Biochemist: A tryptophan on one of the target's helices faces the binder. What are the two proteins?

Structural biologist: The target is an N-acetyltransferase, or possibly one domain of it, and its partner is a 64-residue, three-helix minibinder. Every structure and outcome here is computed, not measured in an assay.

Biochemist: The target sequence is: MEIRPELPTDASSVRRVHRIAFGDHGQVVGELVADLRQLLTTETGLSYVAVEGSEVVGHILFTPAVLDAPRELVAVQVLSPLAVLPTCQGSGVGSALVTMGIQIMAARSVPVVFLEGDPDYYSRFGFLSGEHHCFRRPSLRIPKPAFQALTLPSYESWMTGTLVYPDAFWRHDAVGLRGADRVAEWSDGRDESPAGPPQRRPDLRDGPARLALDS

The starting binder is: SEAIRIEKELTRHMVQMLRIGRDAGLTEEEIQVAKYALVRAYKNAGLDGARRFVERFREAMARR

Predicted starting complex, target first:
């Protein structure tokens, strides 16, 4: 098994991994990843693949985001997605991707990594509920136990507040509840009307940081 | 890049709106609704739409 940066030629293989790992949600994940790739630099975020033989079997993405903290805005990272082919589950692919990504984030002095995911899986890497460090969810649609954070060596205890996702998470309906009725009240009857609300909330277990089947 | 520039501007607008809403005493549910409205304003009219939404939101919160 090799872990390496994603190449442009991996794009179709990565999308296949998303489709298989996330089922019907895989198309949304693939579209989200395509937009989030545009936010990566050599200094922030990362997109890595796990390869066995010549086959891409896993993918992990870290995306820059912002913590709206009391003293100043803090640059942080969001882990989303983590995907591993079902045929490779239980072989340590997901753990290797997460451990490598966390090591890189720590080396870059990233103070906190956030995710929405299964606490039973991510606790092994030291992720705790975001409330443990007084972090507020980017959306109420994320159940409190699924909103998790890992503090790294550059973290300081004043770094509290609200995680602000990149816009792409909102555009792909990958976060948050749909409740536009109250928006009309805030618009005060002006010509701009809010768009119609979504019909209902999707299952939060299907979020972009949902556990790959590697446990 | 253009994607990074746009993302920084949208994040700035989002943070402004969050602080304005909390200072005005909005509940987290009301703030959640405002977040989706800002996203919709961007979809409809780009960065200018987002900027105008935050300006109108500030005016509305000042009247509370």
């Amino acid at each position: 098994m090799e872990i390496r940066p994603e190449l442009p030629t991996d794009a179709s293989s990565v999308r296949r991994v998303h489709r298989i790992a996330f089922g019907d949600h895989g198309q949304v994940v693939g579209e989200l990843v395509a937009d989030l790739r545009q936010l990566l630099t050599t200094e922030t975020g990362l997109s890595y693949v796990a390869v066995e033989g010549s086959e891409v079997v896993g993918h992990i993405l870290f995306t820059p985001a912002v913590l709206d903290a009391p003293r100043e805005l803090v640059a942080v990272q969001v882990l989303s997605p983590l995907a591993v082919l079902p045929t490779c589950q239980g072989s340590g692919v997901g753990s290797a991707l997460v451990t490598m990504g966390i090591q890189i984030m720590a080396a870059r002095s990233v103070p906190v990594v956030f995710l929405e995911g299964d606490p039973d899986y991510y606790s092994r890497f030291g992720f705790l509920s975001g409330e443990h460090h007084c972090f507020r969810r980017p959306s109420l649609r994320i159940p409190k136990p699924a909103f998790q954070a890992l503090t790294l060596p550059s973290y300081e205890s004043w770094m509290t507040g609200t995680l602000v996702y990149p816009d792409a998470f909102w555009r792909h309906d990958a976060v948050g509840l749909r409740g536009a009725d109250r928006v009309a009240e805030w618009s005060d009857g002006r010509d701009e009307s809010p768009a119609g609300p979504p019909q209902r909330r999707p299952d939060l277990r299907d979020g972009p940081a949902r556990l790959a089947l590697d446990s | 890049s253009e994607a990074i520039r746009i993302e920084k501007e949208l994040t700035r607008h989002m943070v402004q709106m969050l602080r304005i809403g909390r200072d005005a005493g909005l509940t987290e549910e009301e703030i959640q609704v405002a977040k989706y409205a800002l996203v919709r304003a961007y979809k409809n009219a780009g960065l200018d739409g987002a900027r105008r939404f935050v300006e109108r939101f500030r005016e509305a919160m000042a009247r509370r």

I'm deciding whether to order the S1L variant. Is it predicted to bind better or worse than the start?

Structural biologist: The binder's Ser1, at the tip of the chain, only grazes the target's Gln38. Worse; predicted binding drops. Leucine finds no lasting partner, and binder Lys43 loses its contact with target Arg171, though these contacts don't clearly explain the drop.

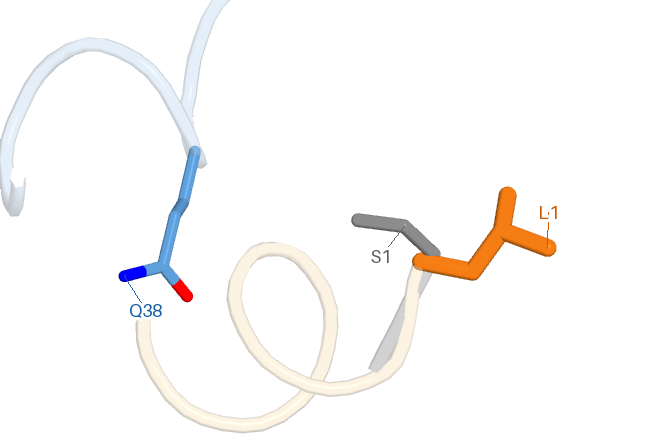
S1L near the target's Gln38, with the old side chain gray, the new one orange and the target blue. These views use one predicted model apiece and draw its polar contacts as dashes; the text counts only contacts that most of the models share.

Biochemist: After I6Y/L10F, is the binder expected to hold on more or less avidly?

Structural biologist: In its first helix, Ile6 has no stable target contact, while Leu10 rests against the target's Asp167. Far more avidly, by prediction, so this becomes the best design so far. The pose shifts, Tyr6 brushes Asp167, and Phe10 reaches both Asp167 and that target tryptophan, Trp170. Aromatic packing plausibly helps, but neither substitution is tested alone.

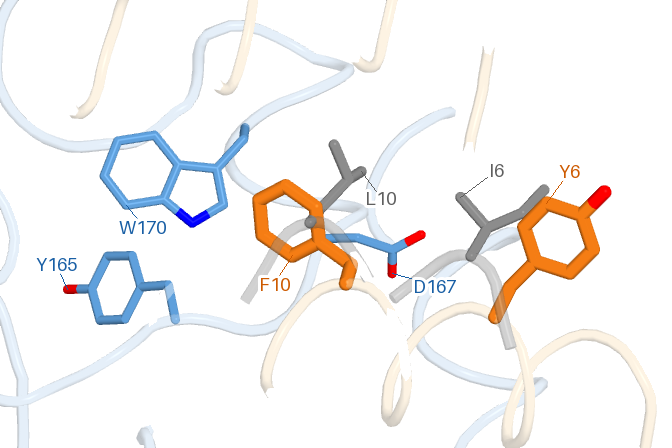
I6Y/L10F with the target's Tyr165, Asp167 and Trp170.

Biochemist: With E29F added, is that design predicted to bind less well?

Structural biologist: Glu29, in the binder's second helix, just skims the target's Leu140. Yes, far less well in the prediction. No reliable pose emerges, so I can only suggest that a bulky ring is a poor replacement for a charge at this edge.

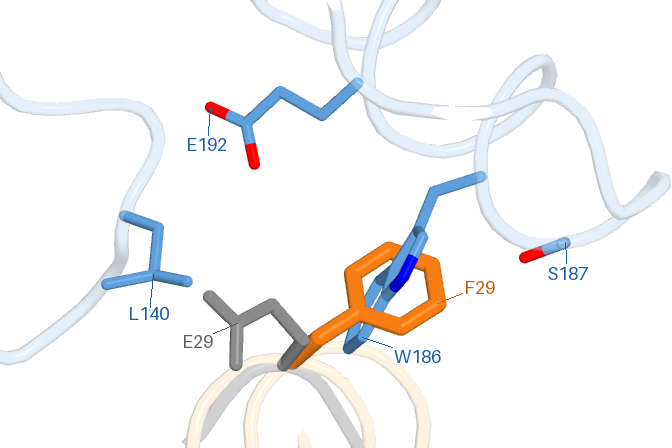
E29F laid onto the earlier design's pose, with the target's Leu140, Trp186, Ser187 and Glu192.

Biochemist: Does V15Y/R22Q rank better or worse than the best design so far?

Structural biologist: In the binder's first helix, Val15 nestles against the target's Asp68 and Leu73, while Arg22 lies against target Arg136 and hydrogen-bonds to Thr162. Much worse; predicted binding drops sharply. The variant cannot be placed with confidence. Tyrosine may be too large, although the change at 22 could contribute.

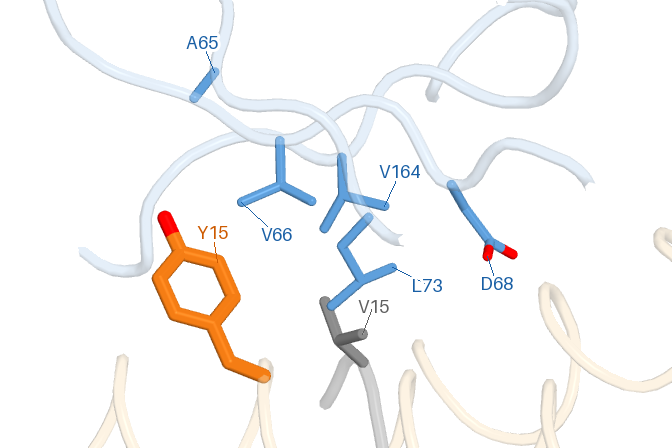
V15Y with the target's Val66, Asp68, Leu73 and Val164.

Biochemist: And with V15M alone, is modelled binding more or less avid?

Structural biologist: That replaces the same valine beside the target's Asp68 and Leu73. Far less avid, the prediction suggests, again without a trustworthy pose. Since even flexible methionine fares badly, I infer that this spot suits a short, compact side chain.

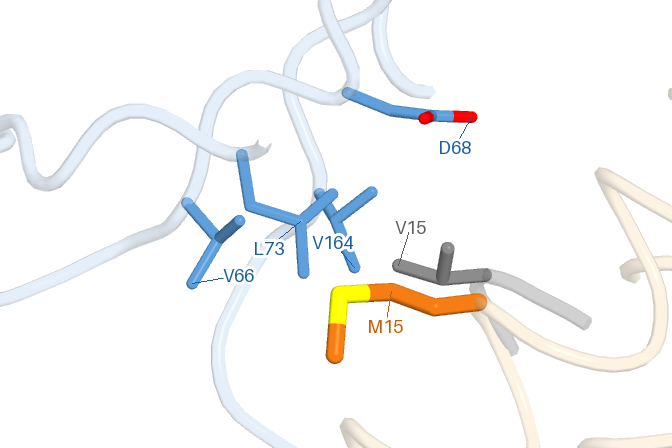
V15M with the target's Val66, Asp68, Leu73 and Val164.

Biochemist: Is Q32E expected to bind less well than the best design so far?

Structural biologist: Gln32, in the binder's second helix, lies along a target loop, hydrogen-bonding to Ser139 and the backbone of Leu140. No, it is predicted to bind better, and the substitution is carried forward. Glutamate keeps those contacts while the pose shifts. Its negative charge may suit a loop that also carries Arg137 and Arg141, though it makes no salt bridge.

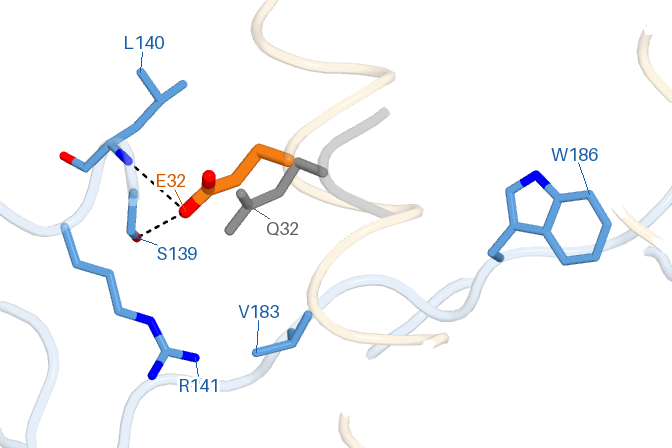
Q32E with the target's Ser139, Leu140 and Arg141.

Biochemist: Suppose I order E32V/K35I on that background. Is the prediction better or worse?

Structural biologist: Glu32 makes those loop hydrogen bonds, and the binder's Lys35 bonds to the backbone of target Pro138 and touches Trp170. Far worse; computed binding falls steeply. Val32 still meets Ser139 and Leu140, and Ile35 meets Pro138 and Trp170, but neither side chain can hydrogen-bond. That loss probably outweighs a new salt bridge from binder Glu28 to target Arg137.

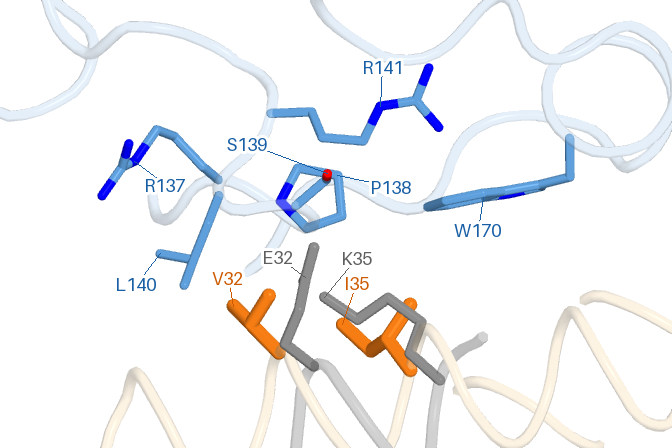
E32V/K35I with the target's Pro138, Ser139, Leu140 and Trp170.

Biochemist: After E32I/Y36G, is computed binding more or less avid?

Structural biologist: The binder's Tyr36, a turn along from Glu32, also hydrogen-bonds to target Ser139, and it leans on Arg141, Trp170 and Val183. Predicted binding is far less avid. There is no dependable pose to inspect, but removing the polar groups and the ring together probably undermines this helix's grip.

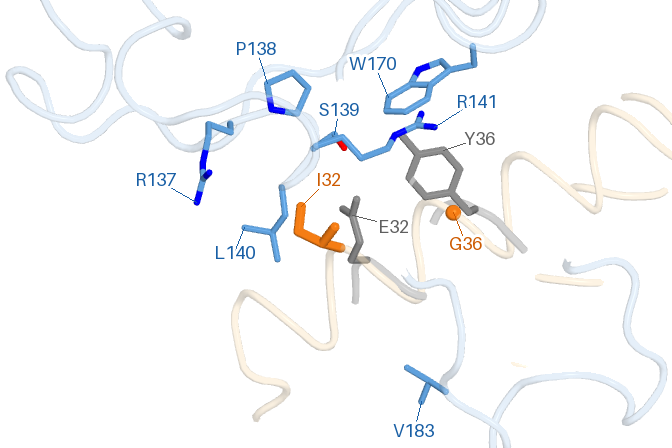
E32I/Y36G with the target's Ser139, Leu140, Arg141, Trp170 and Val183.

Biochemist: Is Y6R/E7F predicted to bind less well?

Structural biologist: In the binder's first helix, Tyr6 brushes the target's Asp167, and Glu7 rests on Leu39, Pro166 and Asp167. No, it is expected to bind about as well. Arg6 forms a salt bridge with Asp167 but approaches the target's like-charged Arg171, while Phe7 covers target Leu39, Pro64, Ala65 and Pro166. Gains and costs may cancel, and the pair is not kept.

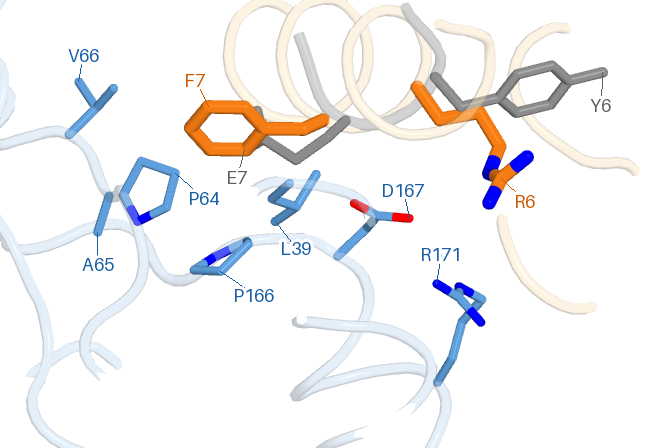
Y6R/E7F with the target's Leu39, Pro64, Pro166, Asp167 and Arg171.

Biochemist: Would E7D be a better or worse one to order?

Structural biologist: It shortens the glutamate lying on the target's Leu39, Pro166 and Asp167. Neither; predicted binding is about the same. Asp7 still touches Leu39 and Pro166 and hydrogen-bonds to the backbone of Asp167, but bringing the acids close may offset that bond.

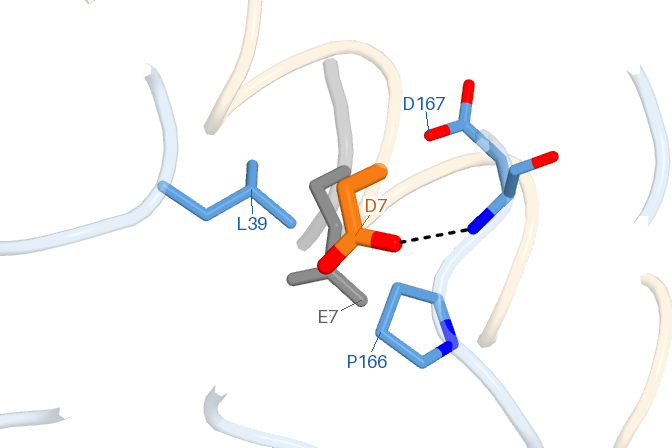
E7D with the target's Leu39, Pro166 and Asp167.

Biochemist: Is E7Y predicted to be more or less avid?

Structural biologist: The starting point is again Glu7 on that patch. Apparently neither; modelled binding looks unchanged. Tyrosine lies over the target's Leu39, Pro64 and Pro166. Every residue tried here reaches Leu39 and Pro166, which may be all this position needs.

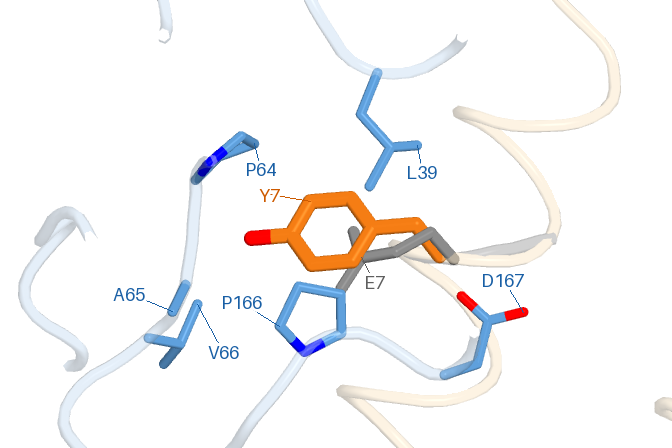
E7Y with the target's Leu39, Pro64, Pro166 and Asp167.

Biochemist: Is F53N expected to bind less well than the best design so far?

Structural biologist: Phe53, in the binder's third helix, sits against the target's Trp186. No, just as well, by prediction. Asn53 makes no persistent target contact. The binder's Arg56, Phe57 and Ala60 also meet Trp186 in the best design so far, perhaps making this ring dispensable.

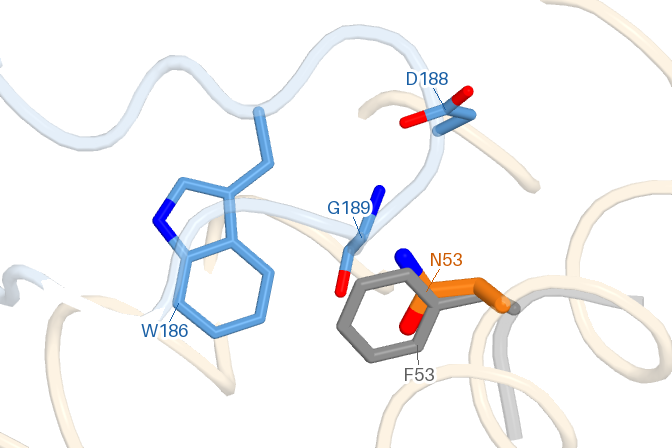
F53N with the target's Trp186, Asp188 and Gly189.

Biochemist: Does M14F rank better or worse?

Structural biologist: Met14, midway along the binder's first helix, touches the target's Val164 and Trp170. Neither; the computed result is about the same. Phenylalanine has the same partners, so either hydrophobic side chain seems to serve.

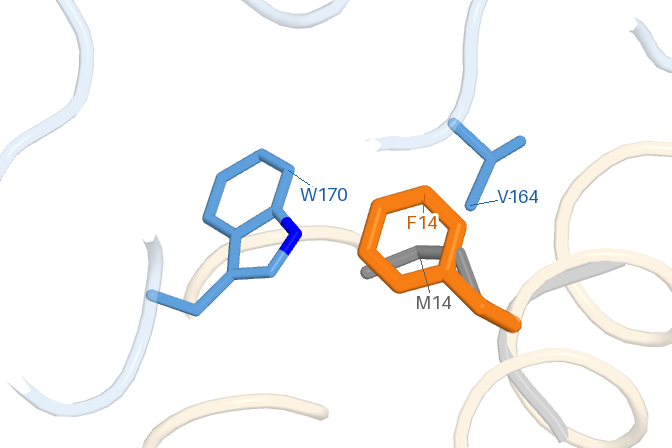
M14F with the target's Val164 and Trp170.

Biochemist: After R22V/A34S, is the design predicted to bind more or less avidly?

Structural biologist: The binder's Arg22 now forms a salt bridge with target Asp68 but sits near the positive Arg136. Ala34, in the binder's second helix, has no regular target partner. Apparently neither; predicted affinity holds level. Neither new residue engages the target, so losing an attraction and a repulsion together may even out.

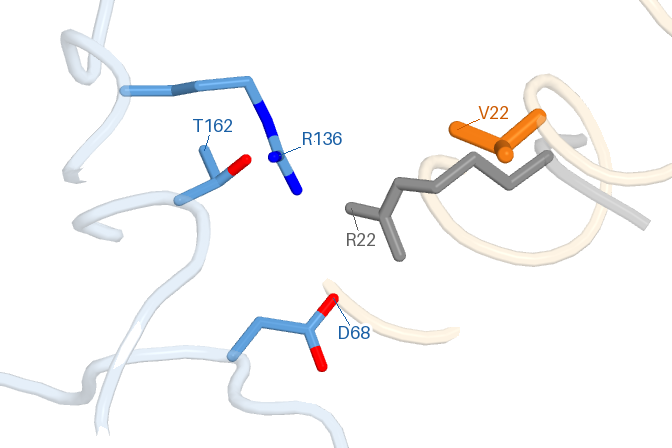
R22V with the target's Asp68, Arg136 and Thr162.

Biochemist: Is Y36F/N44K expected to bind less well?

Structural biologist: Tyr36 bonds to the target's Ser139 and contacts Arg141, Trp170 and Val183, while Asn44, further along the same binder helix, has no settled contact. No, about as well in the prediction. Phe36 retains Arg141 and Trp170, and Lys44 finds no partner. This trial suggests that the hydroxyl at 36 is expendable when the ring remains.

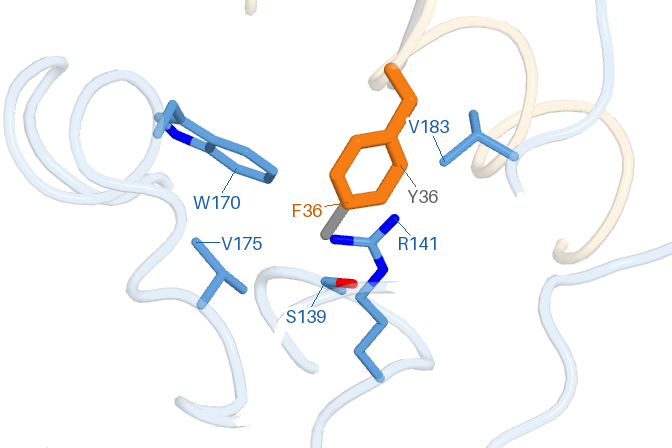
Y36F with the target's Ser139, Arg141, Trp170 and Val183.

Biochemist: If I order F53M, is its predicted binding better or worse?

Structural biologist: That replaces the binder's ring beside target Trp186. Neither; it is expected to be about the same. Methionine makes no sustained contact with the target, which again suggests that this position contributes little.

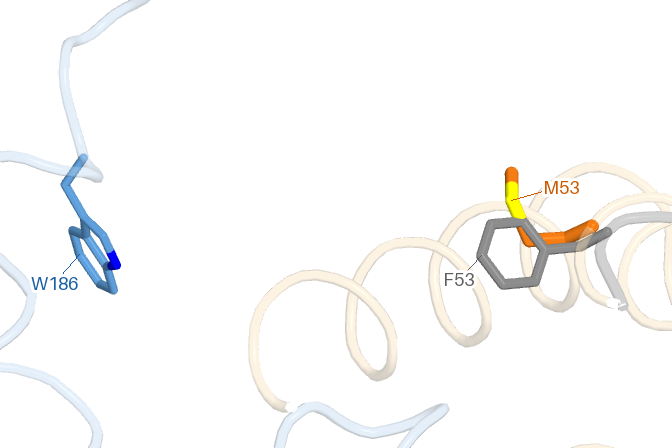
F53M with the target's Trp186.

Biochemist: Which design ranks best overall?

Structural biologist: The one carrying I6Y/L10F/Q32E, which is predicted to bind far better than the start and has a confidently modelled interface.

Its sequence is: SEAIRYEKEFTRHMVQMLRIGRDAGLTEEEIEVAKYALVRAYKNAGLDGARRFVERFREAMARR

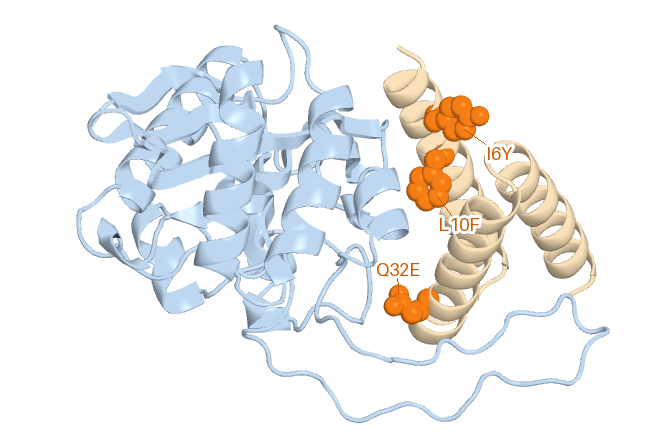
The whole final complex, with the target pale blue, the binder pale orange and the I6Y/L10F/Q32E side chains as orange spheres.

Biochemist: So what does this target want from a binder?

Structural biologist: The predictions favor hydrophobic and aromatic packing around the target's Trp170. On the binder, that means phenylalanine at 10, introduced together with Tyr6, methionine or phenylalanine at 14, and a ring at 36. Along the target loop from Pro138 to Leu140, they favor hydrogen-bonding side chains, with lysine at binder position 35 and glutamate ahead of glutamine at 32. Against the target's Asp68 and Leu73, they favor the binder's compact Val15, with its Arg19 forming a salt bridge to Asp68 nearby.

The third helix covers the target's Trp186, though binder position 53 tolerates change, as do 7 and 22. The predictions argue against larger residues at 15, phenylalanine at 29, leucine at 1, and a branched hydrophobic residue at 32 combined with the loss of Lys35 or Tyr36.